Student: The target is an antitoxin from Pantoea: MRYPVDVIPSSCGFIIFCRDIPEAQGHGETSECALQNCRETLIAVLDDRFTAREAIPLPGEVDGHFIDVPLSIAAKVLLLNEVVEQGVSNSELAKRIGLPRQEITRILNLNHTTKIDTIQKAMSALGKTLMLRVC

The starting nanobody, numbered sequentially, is: QVQLVESGGGLVQSGDSLRLSCTASGRSFIINEMGWYRQAPGKRRELVADIIRTGGANYADSVKGRFTISRDNTKDTVYLQMNSLKPEDTAVYYCNAYVVATNEDYWGKGTQVTVSS

Here is the predicted structure of the unmutated complex.
Amino acid sequence: MRYPVDVIPSSCGFIIFCRDIPEAQGHGETSECALQNCRETLIAVLDDRFTAREAIPLPGEVDGHFIDVPLSIAAKVLLLNEVVEQGVSNSELAKRIGLPRQEITRILNLNHTTKIDTIQKAMSALGKTLMLRVC
Amino acid sequence: QVQLVESGGGLVQSGDSLRLSCTASGRSFIINEMGWYRQAPGKRRELVADIIRTGGANYADSVKGRFTISRDNTKDTVYLQMNSLKPEDTAVYYCNAYVVATNEDYWGKGTQVTVSS
């Protein structure tokens, strides 16, 4: 999952911002530093969306610079968006899977490690199939 | 940090209606889920109904079609309209508020609902 970014030179270095998530920006003396700061801000914005149970915009076409989101985070983003679209509570999803409600909260939290099979089980409880491709 | 105040319980006859309400105060986080649980004597506490901020509601099978949950986000208040009450609905009803940010439940003191035949 790759979010396209724009790189803008400035008098003090570089400004990088995420096209699809405008609040994700980074500044730095080098483009590499600015990119790392933008990545950190992007992850913080994603964390806030998870806590608020708000859908995360999926990335548009990458035609230049980008931030690569780890597969573990990408899988959770897809799960969150489906939960939000269907309007399913953590309590209801917990009932469908046979887990405690607190465990659903951990699954939908970027600061907790979750097995891919658990994410797939949650997607299946929402009537969806998680699929992987190698390119 | 979240305090829950329940009202509306009482003694009624089979077929009657009651409306429970619960107001949350002292909030420093978004309350993602609000709901009602009940516990009959000698039984485990069970979910009756819950509701998310956007209005998605879930019901126990035993109350579906008879009970309606609703929520006022501006007042942090959850309501349970209980119609066609049965003796099997006799229990202590507990308000629940769930905060994703802290992964914590908050509980009211409970209100007694008694349905006589």
């Amino acid at each position: 999952m790759r979010y396209p970014v724009d790189v803008i030179p400035s008098s003090c270095g570089f400004i990088i911002f995420c096209r699809d998530i405008p609040e994700a920006q980074g500044h730095g003396e080098t483009s590499e530093c600015a990119l790392q700061n933008c990545r950190e801000t992007l992850i913080a914005v994603l964390d806030d969306r998870f806590t608020a149970r708000e859908a995360i915009p999926l990335p548009g076409e990458v035609d230049g610079h980008f931030i690569d989101v780890p597969l573990s985070i990408a899988a959770k983003v897809l799960l969150l968006n489906e939960v939000v679209e269907q309007g399913v509570s953590n309590s209801e999803l917990a009932k469908r899977i046979g887990l405690p409600r607190q465990e659903i909260t951990r699954i939908l939290n970027l600061n907790h490690t979750t097995k891919i099979d658990t994410i797939q089980k949650a997607m299946s409880a929402l009537g969806k199939t998680l699929m992987l491709r190698v390119c | 940090q979240v305090q829950l105040v329940e009202s509306g319980g009482g003694l009624v006859q089979s077929g009657d209606s009651l409306r429970l309400s619960c107001t949350a105060s002292g909030r420093s986080f978004i309350i993602n889920e609000m709901g009602w649980y009940r516990q009959a004597p000698g039984k485990r506490r069970e979910l009756v109904a819950d509701i998310i901020r956007t209005g998605g509601a879930n019901y126990a099978d035993s109350v579906k079609g008879r009970f309606t949950i609703s929520r006022d986000n501006t007042k942090d208040t959850v309501y349970l309209q209980m119609n066609s009450l049965k003796p099997e609905d006799t229990a202590v009803y507990y308000c629940n508020a769930y905060v994703v940010a802290t992964n914590e439940d908050y509980w009211g003191k409970g209100t007694q609902v008694t349905v006589s035949s």

Tutor: All structures and binding outcomes here are computed by a model, not measured.

Student: Does R53Y+N58F hurt the nanobody's binding?

Tutor: No, it is predicted to help, and this candidate becomes the current lead. In CDR2, N58 hydrogen-bonds to target S89 and rests against E92. F58 gives up that bond but lies against both E92 and K95, whose long side chains may suit an aromatic ring. Binder position 53 makes no lasting contact either way, so F58 is the likelier contributor, though this pair cannot prove it.

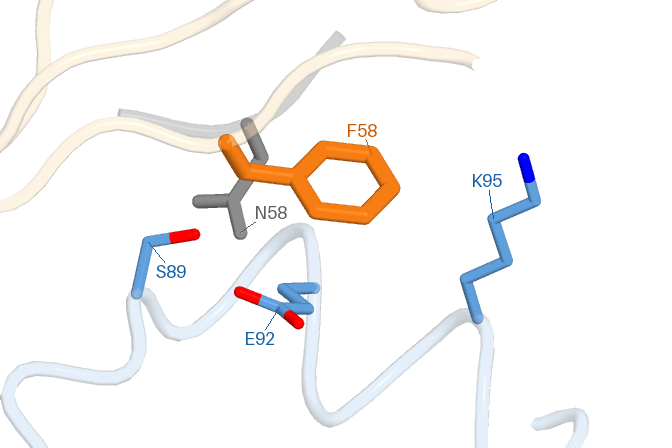
N58F near target S89, E92 and K95, with the old side chain gray, the new one orange and target residues blue. The close-ups each come from a single predicted structure, whose polar contacts are dashed; the text counts only contacts that most of the models share.

Student: Would D105G help or hurt the interaction?

Tutor: Hurt, and badly, the model says. D105 in CDR3 forms a salt bridge with target R101 and a hydrogen bond to Q102. Glycine can do neither, and the nanobody adopts another pose, with the G105 backbone bonding to target Q25. The acid probably helps anchor the original arrangement.

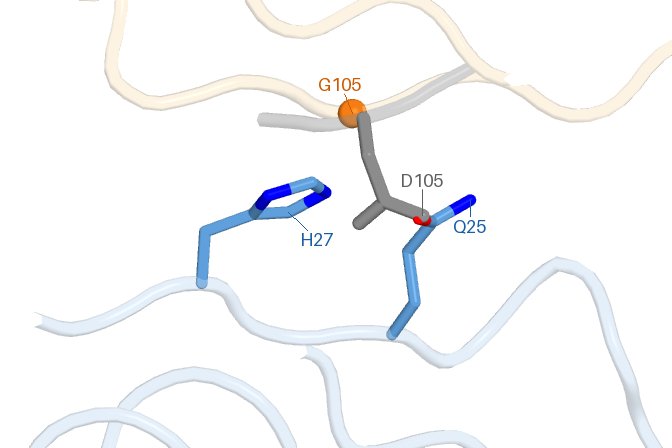
D105G near target Q25 and H27, with the old binder laid onto the new pose.

Student: Is binding lost with S28T+Y98F?

Tutor: No, a gain is predicted, and both mutations join the current lead. In CDR3, Y98 lies against target R101 and hydrogen-bonds to T105. F98 lacks the hydroxyl and sits against N90 and R101, while binder N103 picks up a bond to T105. Removing the hydroxyl may let the ring settle better. Position 28 in CDR1 has no stable contact before or after, but its share is not isolated.

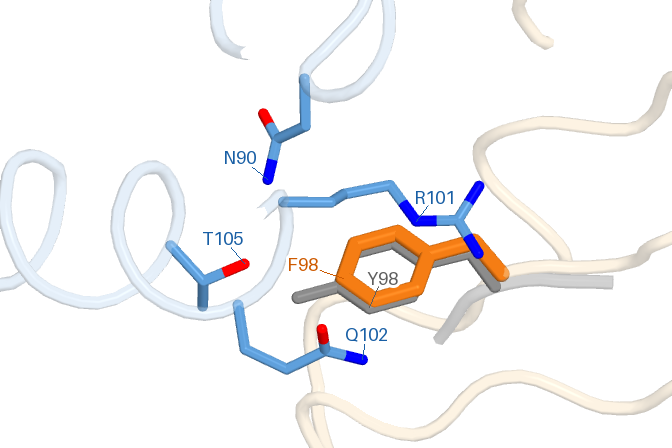
Y98F beside target N90, R101, Q102 and T105.

Student: I'm thinking about F58L+F98Y. Worth it?

Tutor: Probably not; binding is predicted to fall sharply. L58 still touches target E92 but no longer reaches K95. Y98 regains its bond to target T105 and loses N90, while binder N103 loses its own bond to T105. That suggests the tyrosine and N103 compete for the same partner.

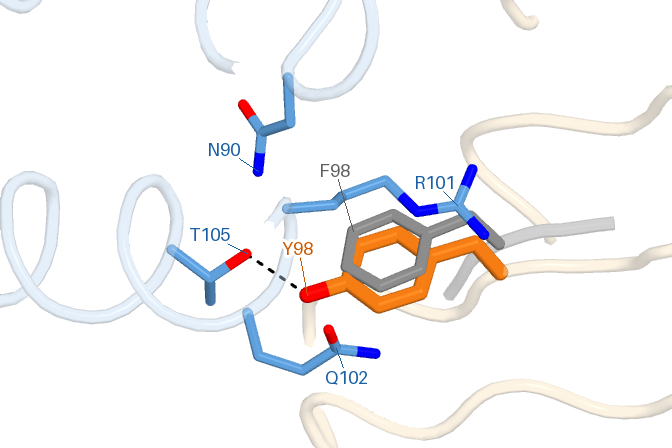
F98Y beside target N90, R101, Q102 and T105.

Student: Would the nanobody bind better or worse after E33Y+F98V?

Tutor: Much worse, apparently, and the model cannot place it reliably. In the current lead, E33 of CDR1 lies against target S89 and N90, hydrogen-bonds to the N90 and S91 backbone and the S91 side chain, and forms a salt bridge with R101. Tyrosine removes that charge, while valine removes the ring resting on N90 and R101. Either could be responsible.

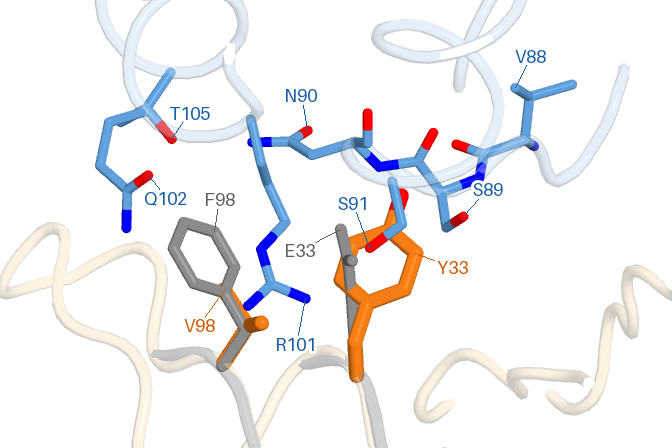
E33Y+F98V laid onto the earlier design's pose, near target S89, N90, S91, R101 and T105.

Student: How does E33T+F58H stack up against the current lead?

Tutor: Far behind it in predicted binding, with no dependable pose. Threonine is neutral and probably too short to link target N90, S91 and R101 as E33 does. Histidine keeps a ring where F58 meets target E92 and K95, but a smaller, more polar one.

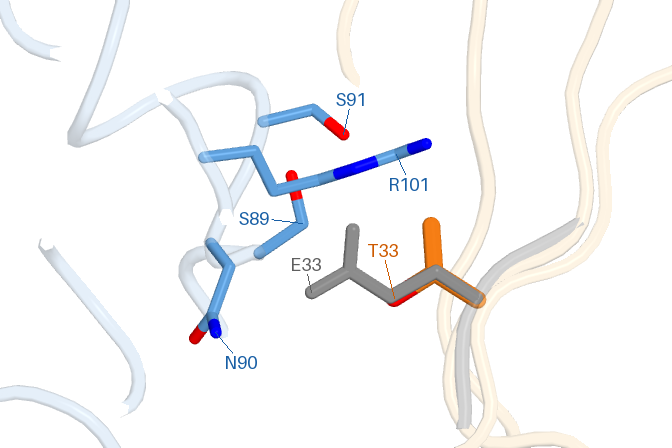
E33T laid onto the earlier design's pose, near target S89, N90, S91 and R101.

Student: Does I52L+F98E hurt binding?

Tutor: Yes, the predicted loss is large, and the pose becomes uncertain. I52 in CDR2 fits against the target loop at G87 and S89, where leucine's different branching may matter. E98 might seem a good partner for target R101, but it replaces a broad ring and adds an acid where binder E33 and D105 already engage that arginine.

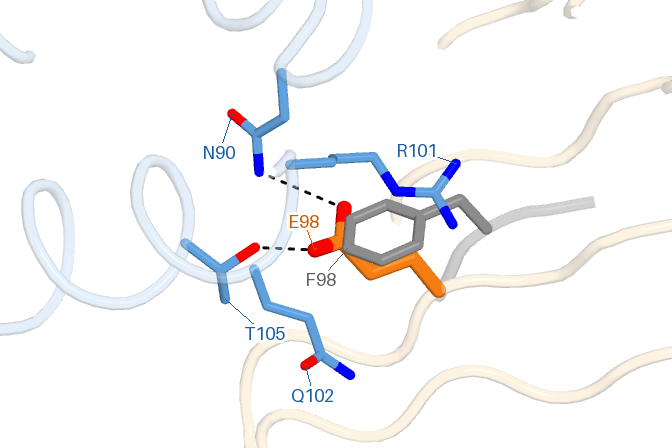
F98E beside target N90, R101, Q102 and T105.

Student: Would D50I+N103Y help or hurt?

Tutor: Hurt considerably, by prediction, and no convincing complex emerges. D50 in CDR2 hydrogen-bonds to target S89 and S91, which isoleucine's side chain cannot do. N103 in CDR3 nestles against target Q102 and T105, bonding to the backbone of the former and the side chain of the latter. Tyrosine may be too bulky there.

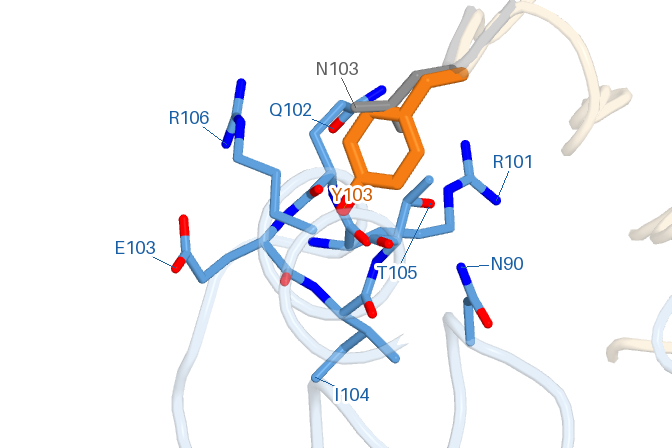
N103Y laid onto the earlier design's pose, near target R101, Q102, T105 and R106.

Student: Is binding lost with F58N+F98Y?

Tutor: Yes, it is predicted to decline. Both positions return to their starting residues. N58 touches target E92 without K95, and Y98 again trades N90 for a bond to T105. Binder N103 loses its bonds to target Q102 and T105, and D50 its bond to S91. The drop is milder than with F58L+F98Y, so greasiness alone is probably not what position 58 needs.

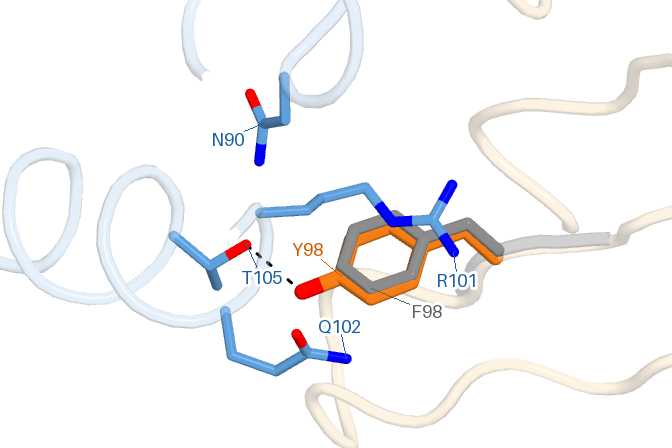
F98Y with target N90, R101, Q102 and T105.

Student: What about F98L+N103D? Worth it?

Tutor: Probably not; a steep fall in binding is expected. L98 keeps target N90 but loses R101. D103 only rests against target T105, without its former hydrogen bonds; unlike asparagine, aspartate has no side-chain donor. Binder E33 also loses its bonds to target S91 and its salt bridge with R101, so the disturbance spreads beyond the mutated sites.

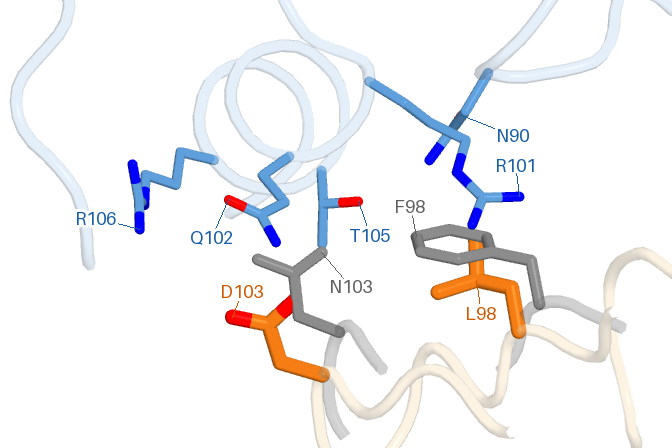
F98L+N103D near target N90, R101, Q102, T105 and R106.

Student: Would binding be better or worse after G56D+N96K?

Tutor: Far worse in the prediction, with no trustworthy placement. N96 in CDR3 hydrogen-bonds to target R101, and lysine would put a positive charge beside that arginine. G56 in CDR2 only grazes target G87, so the contacts say little about what aspartate does there.

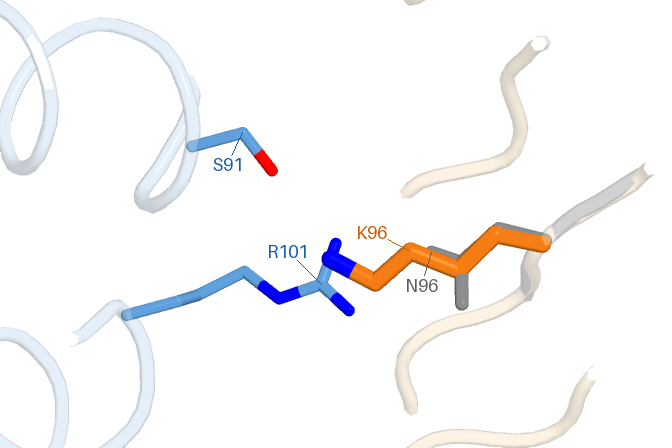
N96K laid onto the earlier design's pose, near target S91 and R101.

Student: How does Y53R compare with the current lead?

Tutor: Ahead of it in predicted binding, so it becomes the current lead, with the starting arginine restored. Neither residue at this CDR2 position holds a steady contact with the target, so the contacts don't explain the gain. It does suggest that N58F drove the earlier improvement from R53Y+N58F.

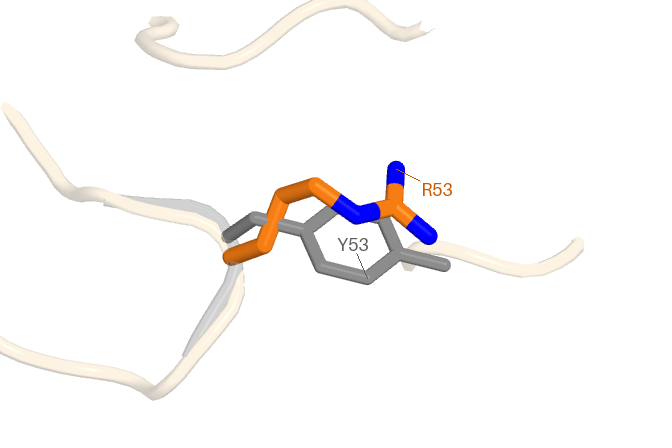
Y53R, with no target residue close enough to be drawn.

Student: Does G56K+D105N hurt binding?

Tutor: Yes, heavily, according to the model, which finds no reliable pose. N105 keeps roughly aspartate's shape but lacks the charge for a salt bridge with target R101. That fits the D105G result, although the long lysine replacing G56 near target G87 could also contribute.

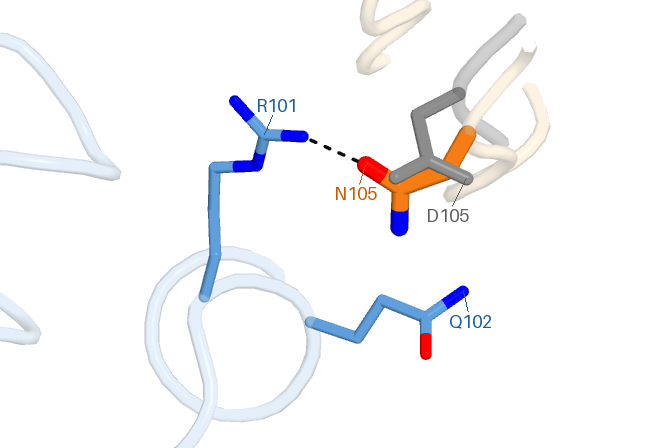
D105N beside target R101 and Q102.

Student: Would E33T+N96D help or hurt the interaction?

Tutor: Hurt greatly, the prediction says, and the placement is again uncertain. T33 gives up the charge and reach that connect E33 to target N90, S91 and R101. D96 could in principle pair with R101, which N96 hydrogen-bonds to, but it does not rescue this candidate. Its effect alone remains unknown.

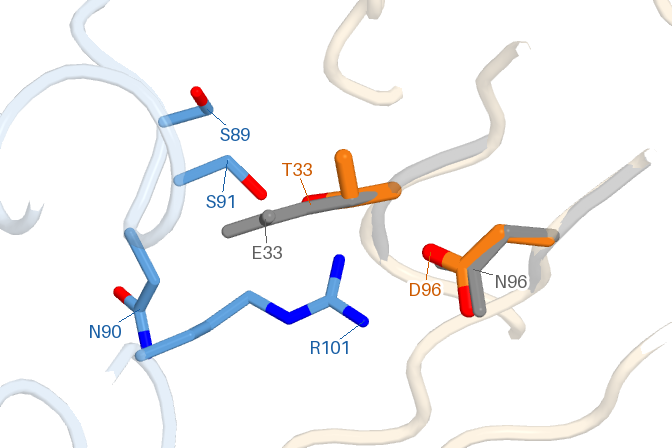
E33T+N96D laid onto the earlier design's pose, near target S89, N90, S91 and R101.

Student: Is binding lost with F58L+D105G?

Tutor: Yes, a large decline is predicted, and the nanobody shifts to a different pose. L58 meets target S10 instead of E92 and K95, and the G105 backbone bonds to target Q25. D105G also moved the pose by itself, so losing the salt bridge with target R101 may be enough to explain this.

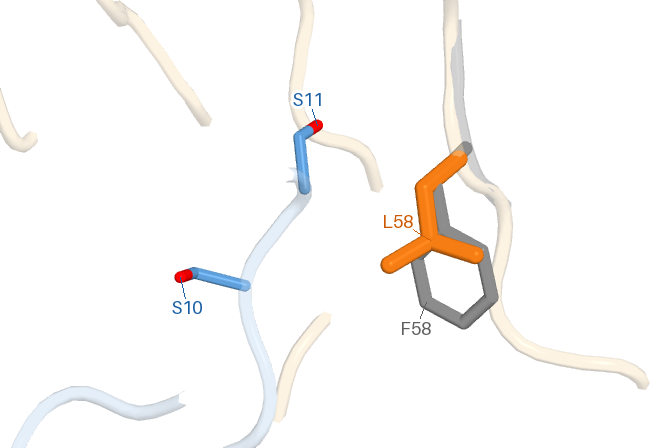
F58L near target S10 and S11, with the old binder laid onto the new pose.

Student: I'm considering N103A. Worth it?

Tutor: Probably not; predicted binding drops a long way. Alanine only brushes target T105 and loses the hydrogen bonds to Q102 and T105. Binder E33 also lets go of its bonds to target S91, and F98 leaves N90. New contacts, from binder N32 to the target T51 backbone and from F58 to S91, do not compensate. This lone mutation suggests N103 helps seat the wider interface.

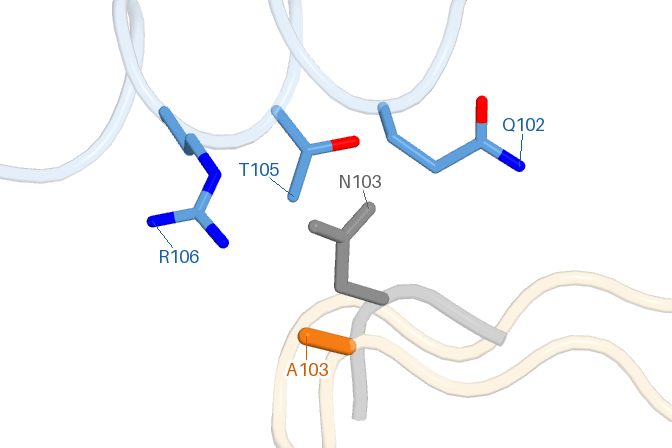
N103A beside target Q102, T105 and R106.

Student: Would it bind better or worse after D50S+N103E?

Tutor: Much worse, it seems from the model. S50 keeps the hydrogen bond to target S89 but loses S91. The longer E103 still touches target T105, but bonds to N109 and H112 instead of Q102 and T105. Binder F98 trades target N90 and Q102 for T105, and E33 no longer packs against N90. The new bonds may come at the cost of the central fit.

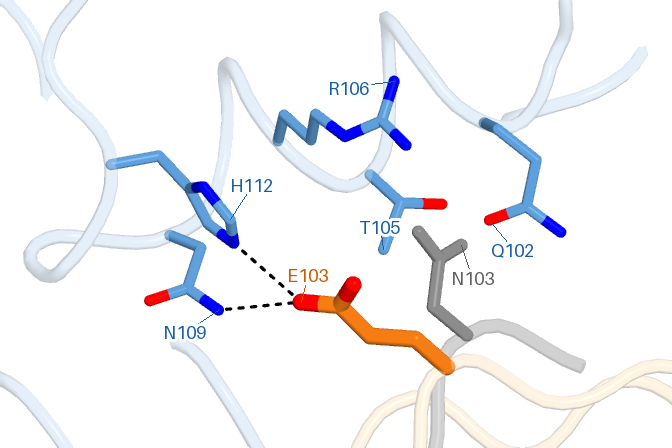
N103E near target Q102, T105, R106, N109 and H112.

Student: How does E33Y+N103H stack up against the current lead?

Tutor: Far behind on predicted binding, without a credible pose. Tyrosine removes the acid linking target N90, S91 and R101, and histidine's ring may not reproduce N103's bonds to target Q102 and T105. Every candidate that replaces E33 fares poorly, though each carries another mutation too.

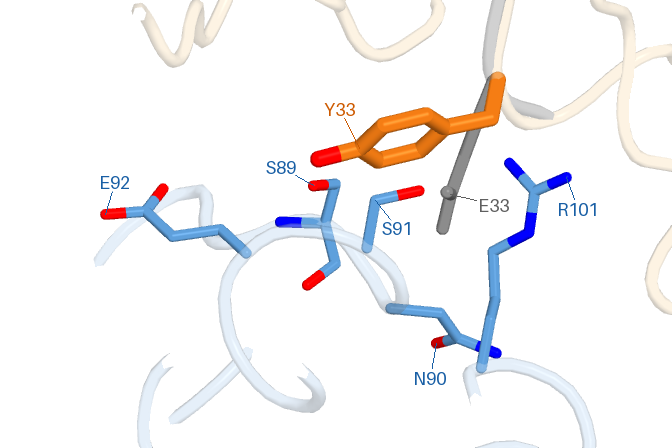
E33Y laid onto the earlier design's pose, near target S89, N90, S91, E92 and R101.

Student: Which design comes out best overall?

Tutor: The one carrying S28T+N58F+Y98F relative to the start. It is predicted to bind far better than the starting nanobody, with a confidently modelled interface: QVQLVESGGGLVQSGDSLRLSCTASGRTFIINEMGWYRQAPGKRRELVADIIRTGGAFYADSVKGRFTISRDNTKDTVYLQMNSLKPEDTAVYYCNAFVVATNEDYWGKGTQVTVSS

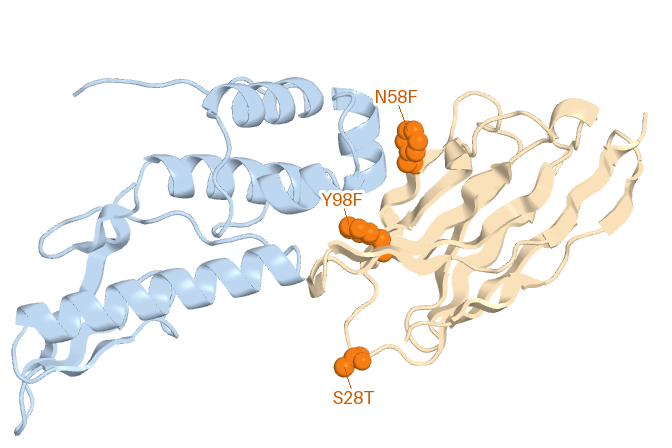
The final complex, with the target pale blue, the binder pale orange and side chains that differ from the start as orange spheres.

Student: So what does this target want from a binder?

Tutor: The predictions favor surrounding target R101 with acids at binder positions 33 and 105, an asparagine at 96 and a phenylalanine at 98. Target S89 to S91 is served by hydrogen bonds from E33 and D50, while the compact amide of N103 suits target Q102 and T105. Around these, binder F58 covers target E92 and K95, I52 meets G87 and S89, and V100 rests on T51 and R53. At binder position 53, arginine is favored over tyrosine for no visible reason.

The clearest things to avoid are stripping the side chains from D105 or N103, since each change is tested alone. With less certainty, because the mutations come in pairs, the predictions also disfavor replacing E33 or D50, putting a charge at 96, or giving up either phenylalanine.